# Nanobody substitutions against holo-[acyl-carrier-protein] synthase

A lone phenylalanine is the only aromatic residue in this largely helical site, which otherwise mixes aliphatic, polar and charged side chains. It belongs to our target, holo-[acyl-carrier-protein] synthase from Bacteroidota.

Target sequence: MNIYGIGTDLVDIKRFDKKLANPQFVDLIFTIKEIDYCLSRKNSAESFAARFAAKEAYMKALGSGWTKEANFKEIEIIKDNQGKPFIQLHGESKVHFEKSHLKEIFVSLSHTTASASAFVIITK

Starting binder, a nanobody (VHH): QLQLVESGGGLVQAGGSMRLSCAASRNIKRYSVGWHRQAPGKQRELVAKIWLHYTIYADSVKGRFTISRDNTKNTVYLQMNSLKVEDTAVYYCAAKTLLQAPPYWGQGTQVTVSS

Numbering is sequential along each chain and follows no antibody scheme. Each trial makes one substitution in the best design so far, the incumbent, and is ranked against it. Every structure and outcome here is computed rather than measured.

## 1. Q100M

Binder Q100, in CDR3, lies against target N43 and hydrogen-bonds to it. Consider Q100M. Relative to the incumbent, predicted affinity is lowered.

Methionine finds no lasting contact, and the binder sits differently. Its side chain is about as long as glutamine's, so the missing amide is the likelier cause.

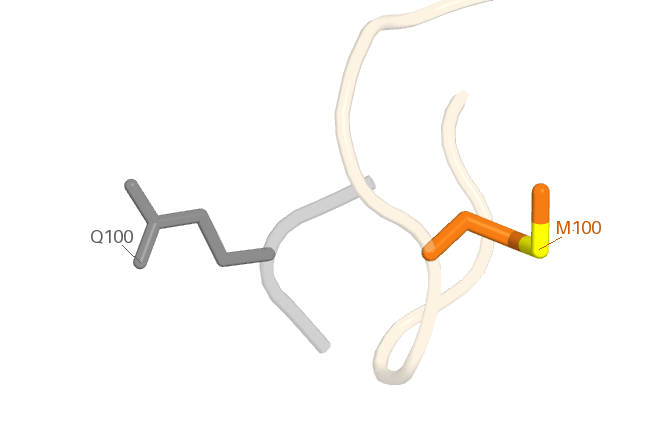
Q100M, with the old binder laid onto the new pose: the old side chain is gray and the new one orange, while target residues, blue in close-ups, are too distant to appear. The close-ups each come from a single predicted structure, whose polar contacts are dashed; only those that persist from model to model count as bonds in the text.

## 2. Y54A

In CDR2, binder Y54 rests on target V26 and I35. Checked in silico, Y54A looks like a downgrade.

Alanine only grazes I35, and binder Q100 also loses its hold on target N43. A methyl group is probably too small to cover this nonpolar patch.

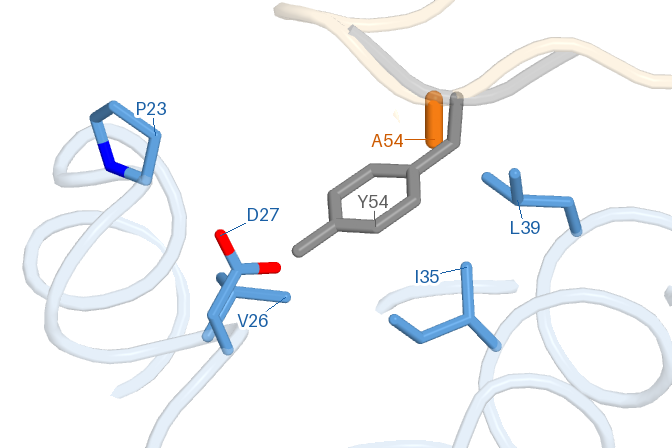
Y54A, with target P23, V26, D27, I35 and L39.

## 3. Q100S

Q100S puts a small hydroxyl side chain where the binder's glutamine bonds to target N43. All told, this variant is predicted to bind more weakly.

Serine has no stable partner, and binder L99 leaves target K14. Polarity alone seems insufficient, perhaps because serine cannot reach as far.

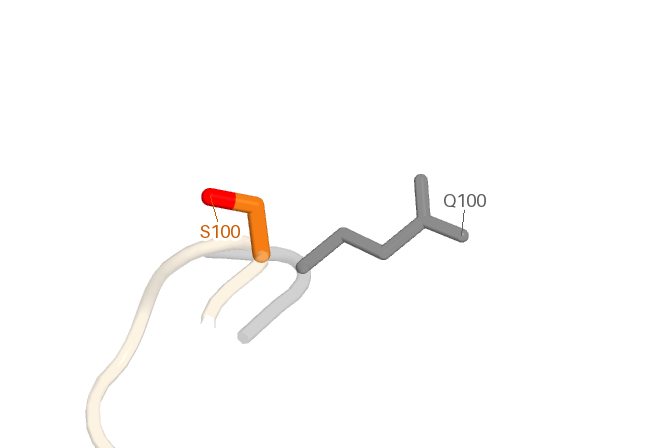
Q100S, with the old binder overlaid on the new pose and no target residue near enough to draw.

## 4. L98R

Binder L98, in CDR3, nestles against target L20, S44, A45 and F48, and its backbone hydrogen-bonds to those of S44 and A45. With L98R, expected affinity falls below the incumbent's.

Arginine keeps those contacts and adds a salt bridge to target D17 and a hydrogen bond to its backbone, while binder W51 gains target I35. However, binder L99 loses target K14, and binder Q100 loses its bond to target N43. These losses, or the cost of placing a charge beside nonpolar residues, may outweigh the gains.

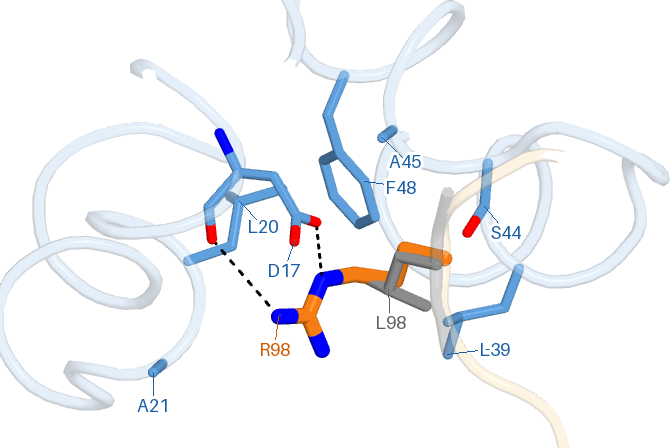
L98R, with target D17, L20, S44, A45 and F48 among the residues drawn.

## 5. Q100T

Q100T trades the binder's amide contact with target N43 for a short, branched side chain. Computationally, it looks like a severe downgrade.

The binder can no longer be placed reliably. Branching next to the backbone might disturb CDR3, but no contacts are available to explain why threonine fares so much worse than serine.

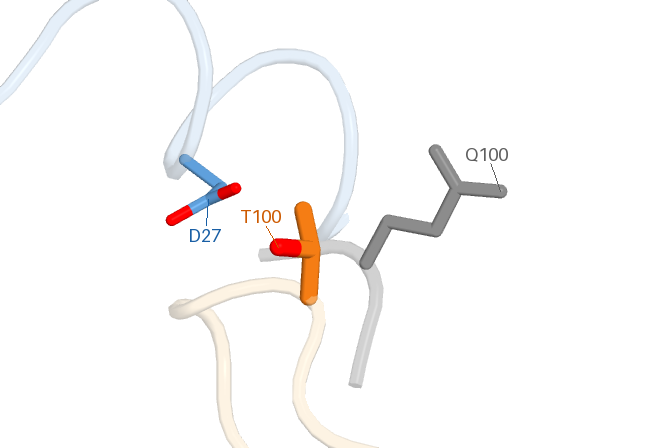
Q100T, with the old binder laid onto the new pose and target D27 drawn.

## 6. Q100Y

Q100Y offers an aromatic ring in place of the binder glutamine that meets target N43. On balance, the variant is modelled as binding more weakly.

The pose changes, and tyrosine settles on nothing in the target. In this background, neither bulk nor a hydroxyl appears to stand in for glutamine.

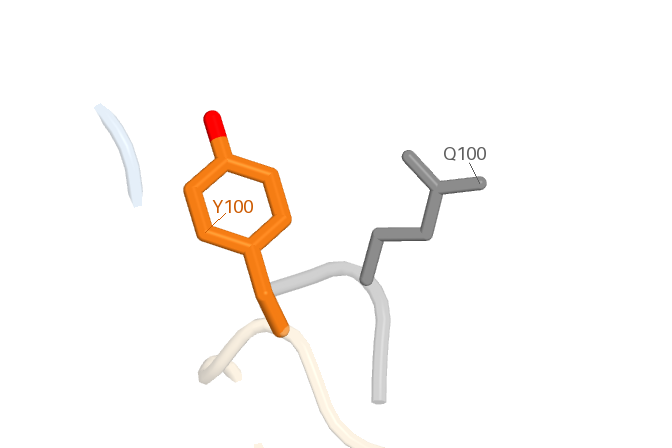
Q100Y, with the old binder superimposed on the new pose and no target residue in range.

## 7. W51E

Binder W51, in CDR2, spans target L20, V26, L39 and F48. Consider W51E. Predicted affinity drops far below that of the incumbent.

No trustworthy pose emerges. Those target residues form a hydrophobic surface, where glutamate presumably covers too little and would have to shed water without a compensating partner.

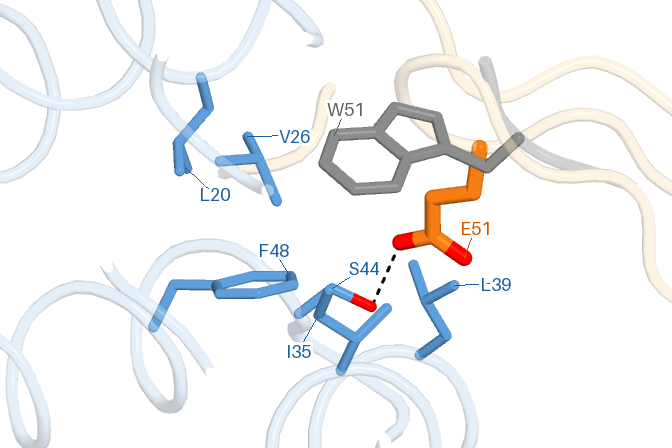
W51E, with target L20, V26, I35, L39, S44 and F48.

## 8. K96T

Binder K96, in CDR3, hydrogen-bonds to the backbone of target K42. In silico, K96T comes out as a large step down.

Threonine makes no persistent contact, and the binder adopts another pose. Lysine's long, amine-tipped side chain may act as a tether that threonine is too short to supply.

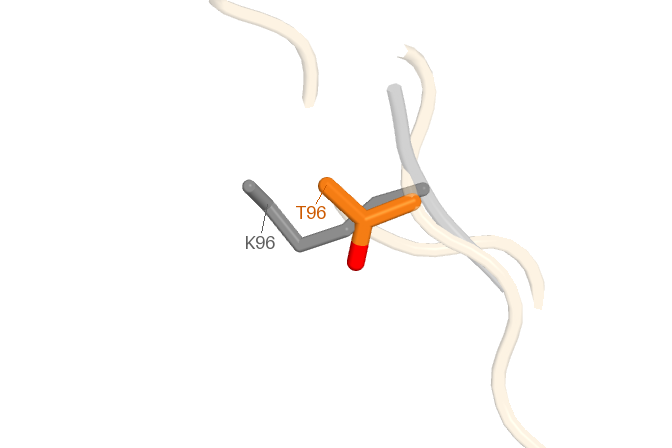
K96T, with the old binder laid onto the new pose and no target residue close enough to show.

## 9. S32L

Binder S32, in CDR1, has no consistent contact with the target. All told, the S32L variant is predicted to bind more strongly, and it replaces the starting design as the incumbent.

Leucine just brushes target L39. It may extend the nonpolar face of the binder, although so light a contact explains the gain only in part.

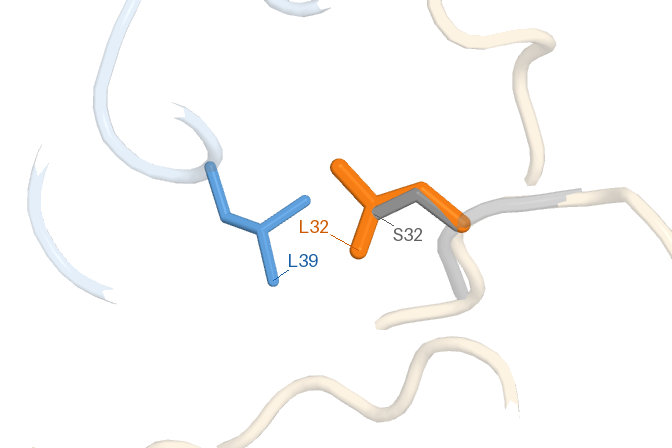
S32L, with target L39.

## 10. L98T

L98T shortens the binder leucine that lies against target L20, S44, A45 and F48. Relative to the new incumbent, computed affinity is reduced.

Threonine retains the backbone bonds to S44 and A45 and adds a hydrogen bond to target D17, but it packs only against S44. As with arginine, a polar link to D17 seems a poor exchange for a well-fitted hydrophobic side chain.

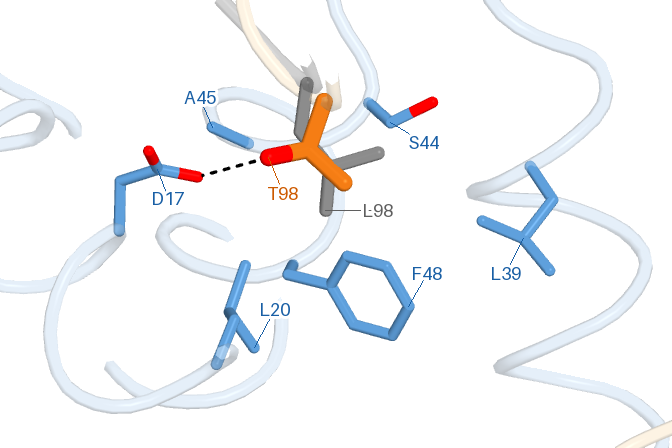
L98T, with target D17, L20, L39, S44, A45 and F48.

## 11. R30T

In the incumbent, binder R30 of CDR1 touches target A21 and forms a salt bridge with target D17. Checked computationally, R30T looks like an upgrade, and it is carried forward with S32L.

Threonine keeps A21 and gives up the salt bridge. Binder L32 now sits firmly on target L39 and binder W51 reaches target I35, although binder Q100 loses its hydrogen bond to target N43. The smaller residue may let the hydrophobic surfaces fit together more closely.

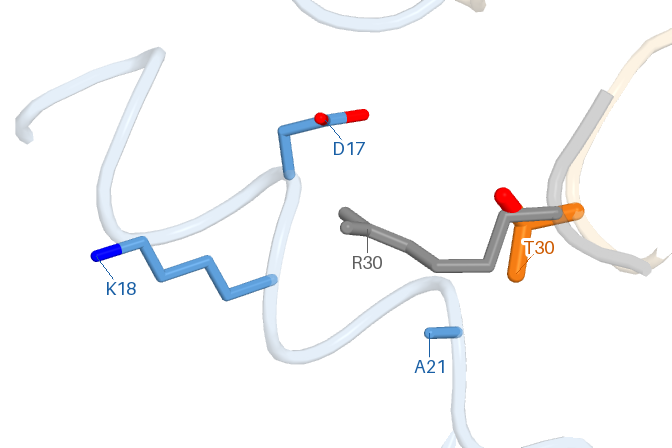
R30T, with target D17, K18 and A21.

## 12. P102D

Binder P102, in CDR3, has no regular partner on the target. Overall, the P102D variant is expected to bind more tightly, and it becomes the incumbent.

Aspartate forms a salt bridge with target K42. This charge pairing apparently outweighs losses at binder L98, which gives up target L20 and its backbone bond to target S44. Removing proline may also let the loop adjust.

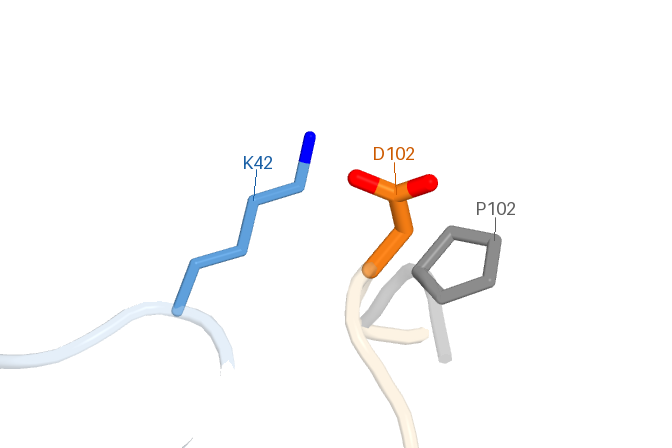
P102D, with target K42.

## 13. Y54L

Binder Y54 now covers target V26, I32 and I35 and hydrogen-bonds to target D27. Consider Y54L. Predicted affinity is about level with the incumbent's, so tyrosine stays.

Leucine holds only I35. Binder L52 gains target A21 and binder H53 leans on target D27, while binder K49 and I56 stop packing against target L39. Taken with the alanine result, this suggests that position 54 needs some nonpolar bulk but not necessarily a ring.

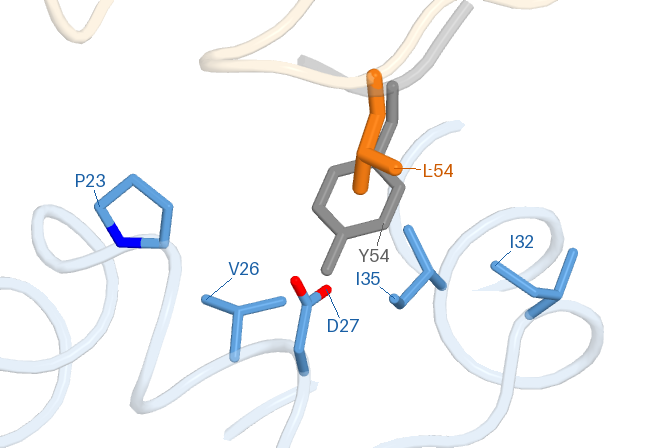
Y54L, with target P23, V26, D27, I32 and I35.

## 14. W51I

W51I puts a smaller hydrophobic residue where the binder's tryptophan meets target L20, V26, I35, L39 and F48. In silico, it looks like a major downgrade.

As with glutamate, the complex has no dependable arrangement. Hydrophobicity alone seems inadequate, and the breadth of the indole ring is probably what bridges these residues.

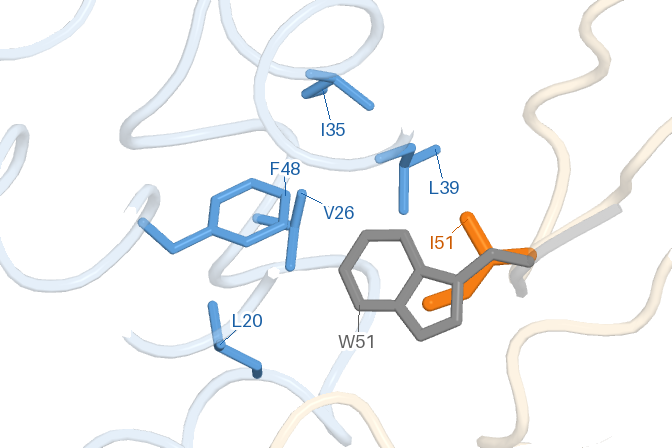
W51I, with target L20, V26, I35, L39 and F48.

## 15. L99D

Binder L99, in CDR3, lies along target K14, D17 and A45. All told, the L99D variant is predicted to bind far more weakly.

Aspartate loses that packing and brings its negative charge close to D17, so repulsion is a likely contributor. Binder L98 regains its backbone bond to target S44, but binder K49 and W51 lose packing against target L39 and I35, respectively. Compare binder position 102, where aspartate meets an opposite charge.

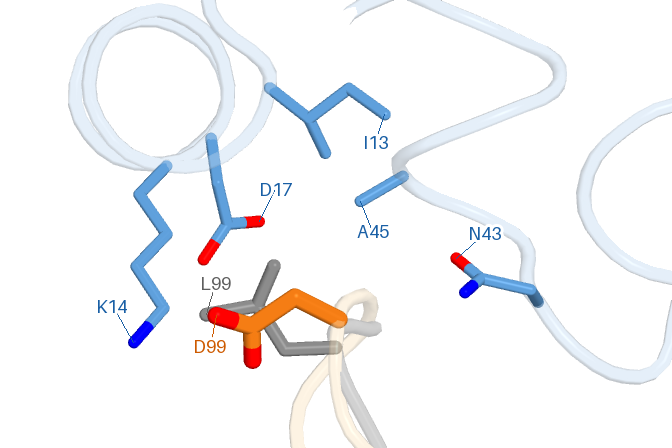
L99D, with target I13, K14, D17, N43 and A45.

## 16. L52F

Binder L52, in CDR2, rests on target P23. With L52F, modelled affinity is neither clearly raised nor lowered, and the incumbent stands.

Phenylalanine touches target A21 as well as P23, but binder W51 loses target I35 and binder H53 loses its hydrogen bond to target D27. The gain and losses plausibly cancel.

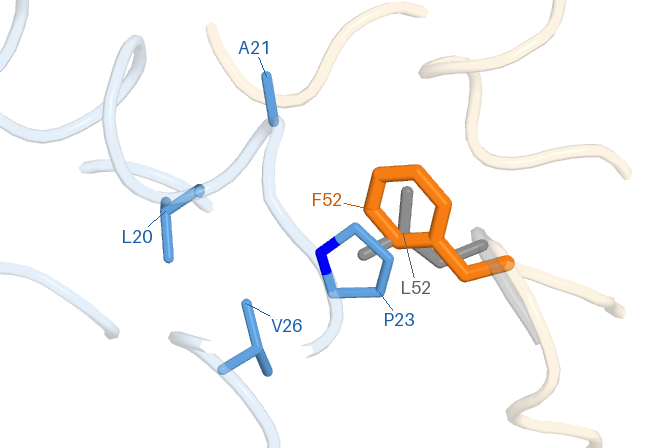
L52F, with target L20, A21, P23 and V26.

## 17. Q100E

In this incumbent, binder Q100 merely skims target K42. Checked in silico, Q100E looks like a wash and is not kept.

Glutamate touches K42 just as lightly and forms no salt bridge. The earlier substitutions here removed a contact with target N43 that is now already absent, so there may be little left to lose. Glutamate's close resemblance to glutamine could also account for the tolerance.

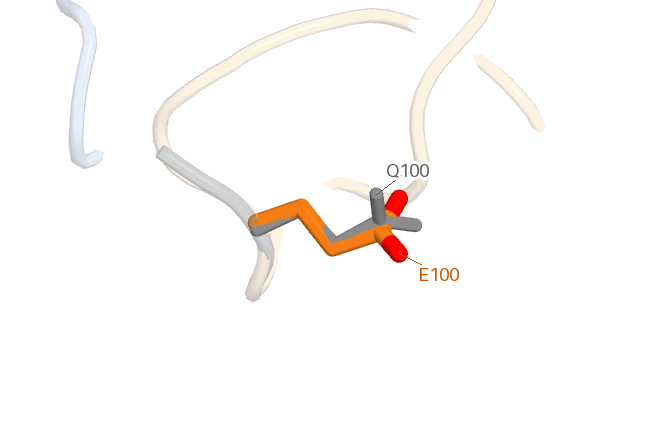
Q100E, with no target residue near enough to draw.

## What this target wants from a binder

The best design combines R30T, S32L and P102D. It is predicted to bind far better than the start, with a confidently modelled interface.

Final sequence: QLQLVESGGGLVQAGGSMRLSCAASRNIKTYLVGWHRQAPGKQRELVAKIWLHYTIYADSVKGRFTISRDNTKNTVYLQMNSLKVEDTAVYYCAAKTLLQADPYWGQGTQVTVSS

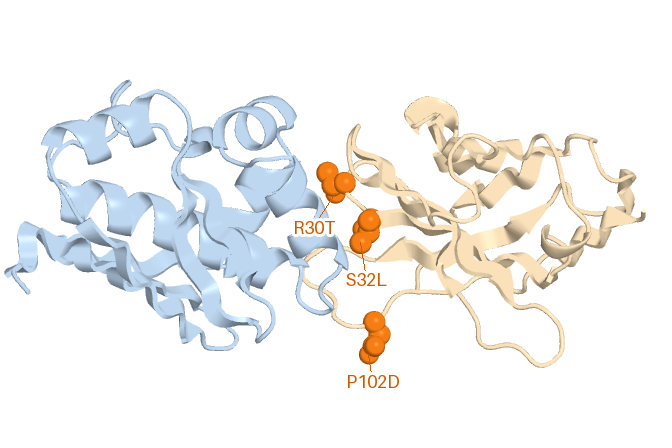
The whole final complex, with the target pale blue, the binder pale orange and the side chains that differ from the start as orange spheres.

The predictions favor a hydrophobic center built on binder W51, which covers target L20, V26, I35, L39 and F48. Around it, they favor leucine at binder position 32 against target L39, and tyrosine or leucine at 54 against target I35. Threonine is preferred to arginine at 30, while 52 accepts leucine or phenylalanine.

In CDR3, they favor leucines at 98 and 99, with binder K96 reaching the backbone of target K42 and binder D102 pairing with its charge. Glutamine is preferred at 100 while it engages target N43, and glutamate is tolerated in the final background.

The predictions disfavor shrinking binder W51 or K96, cutting position 54 down to alanine, exchanging L98 for a polar or charged residue, and placing an acid at 99 beside target D17. A new hydrogen bond or salt bridge is best judged together with the packing it displaces.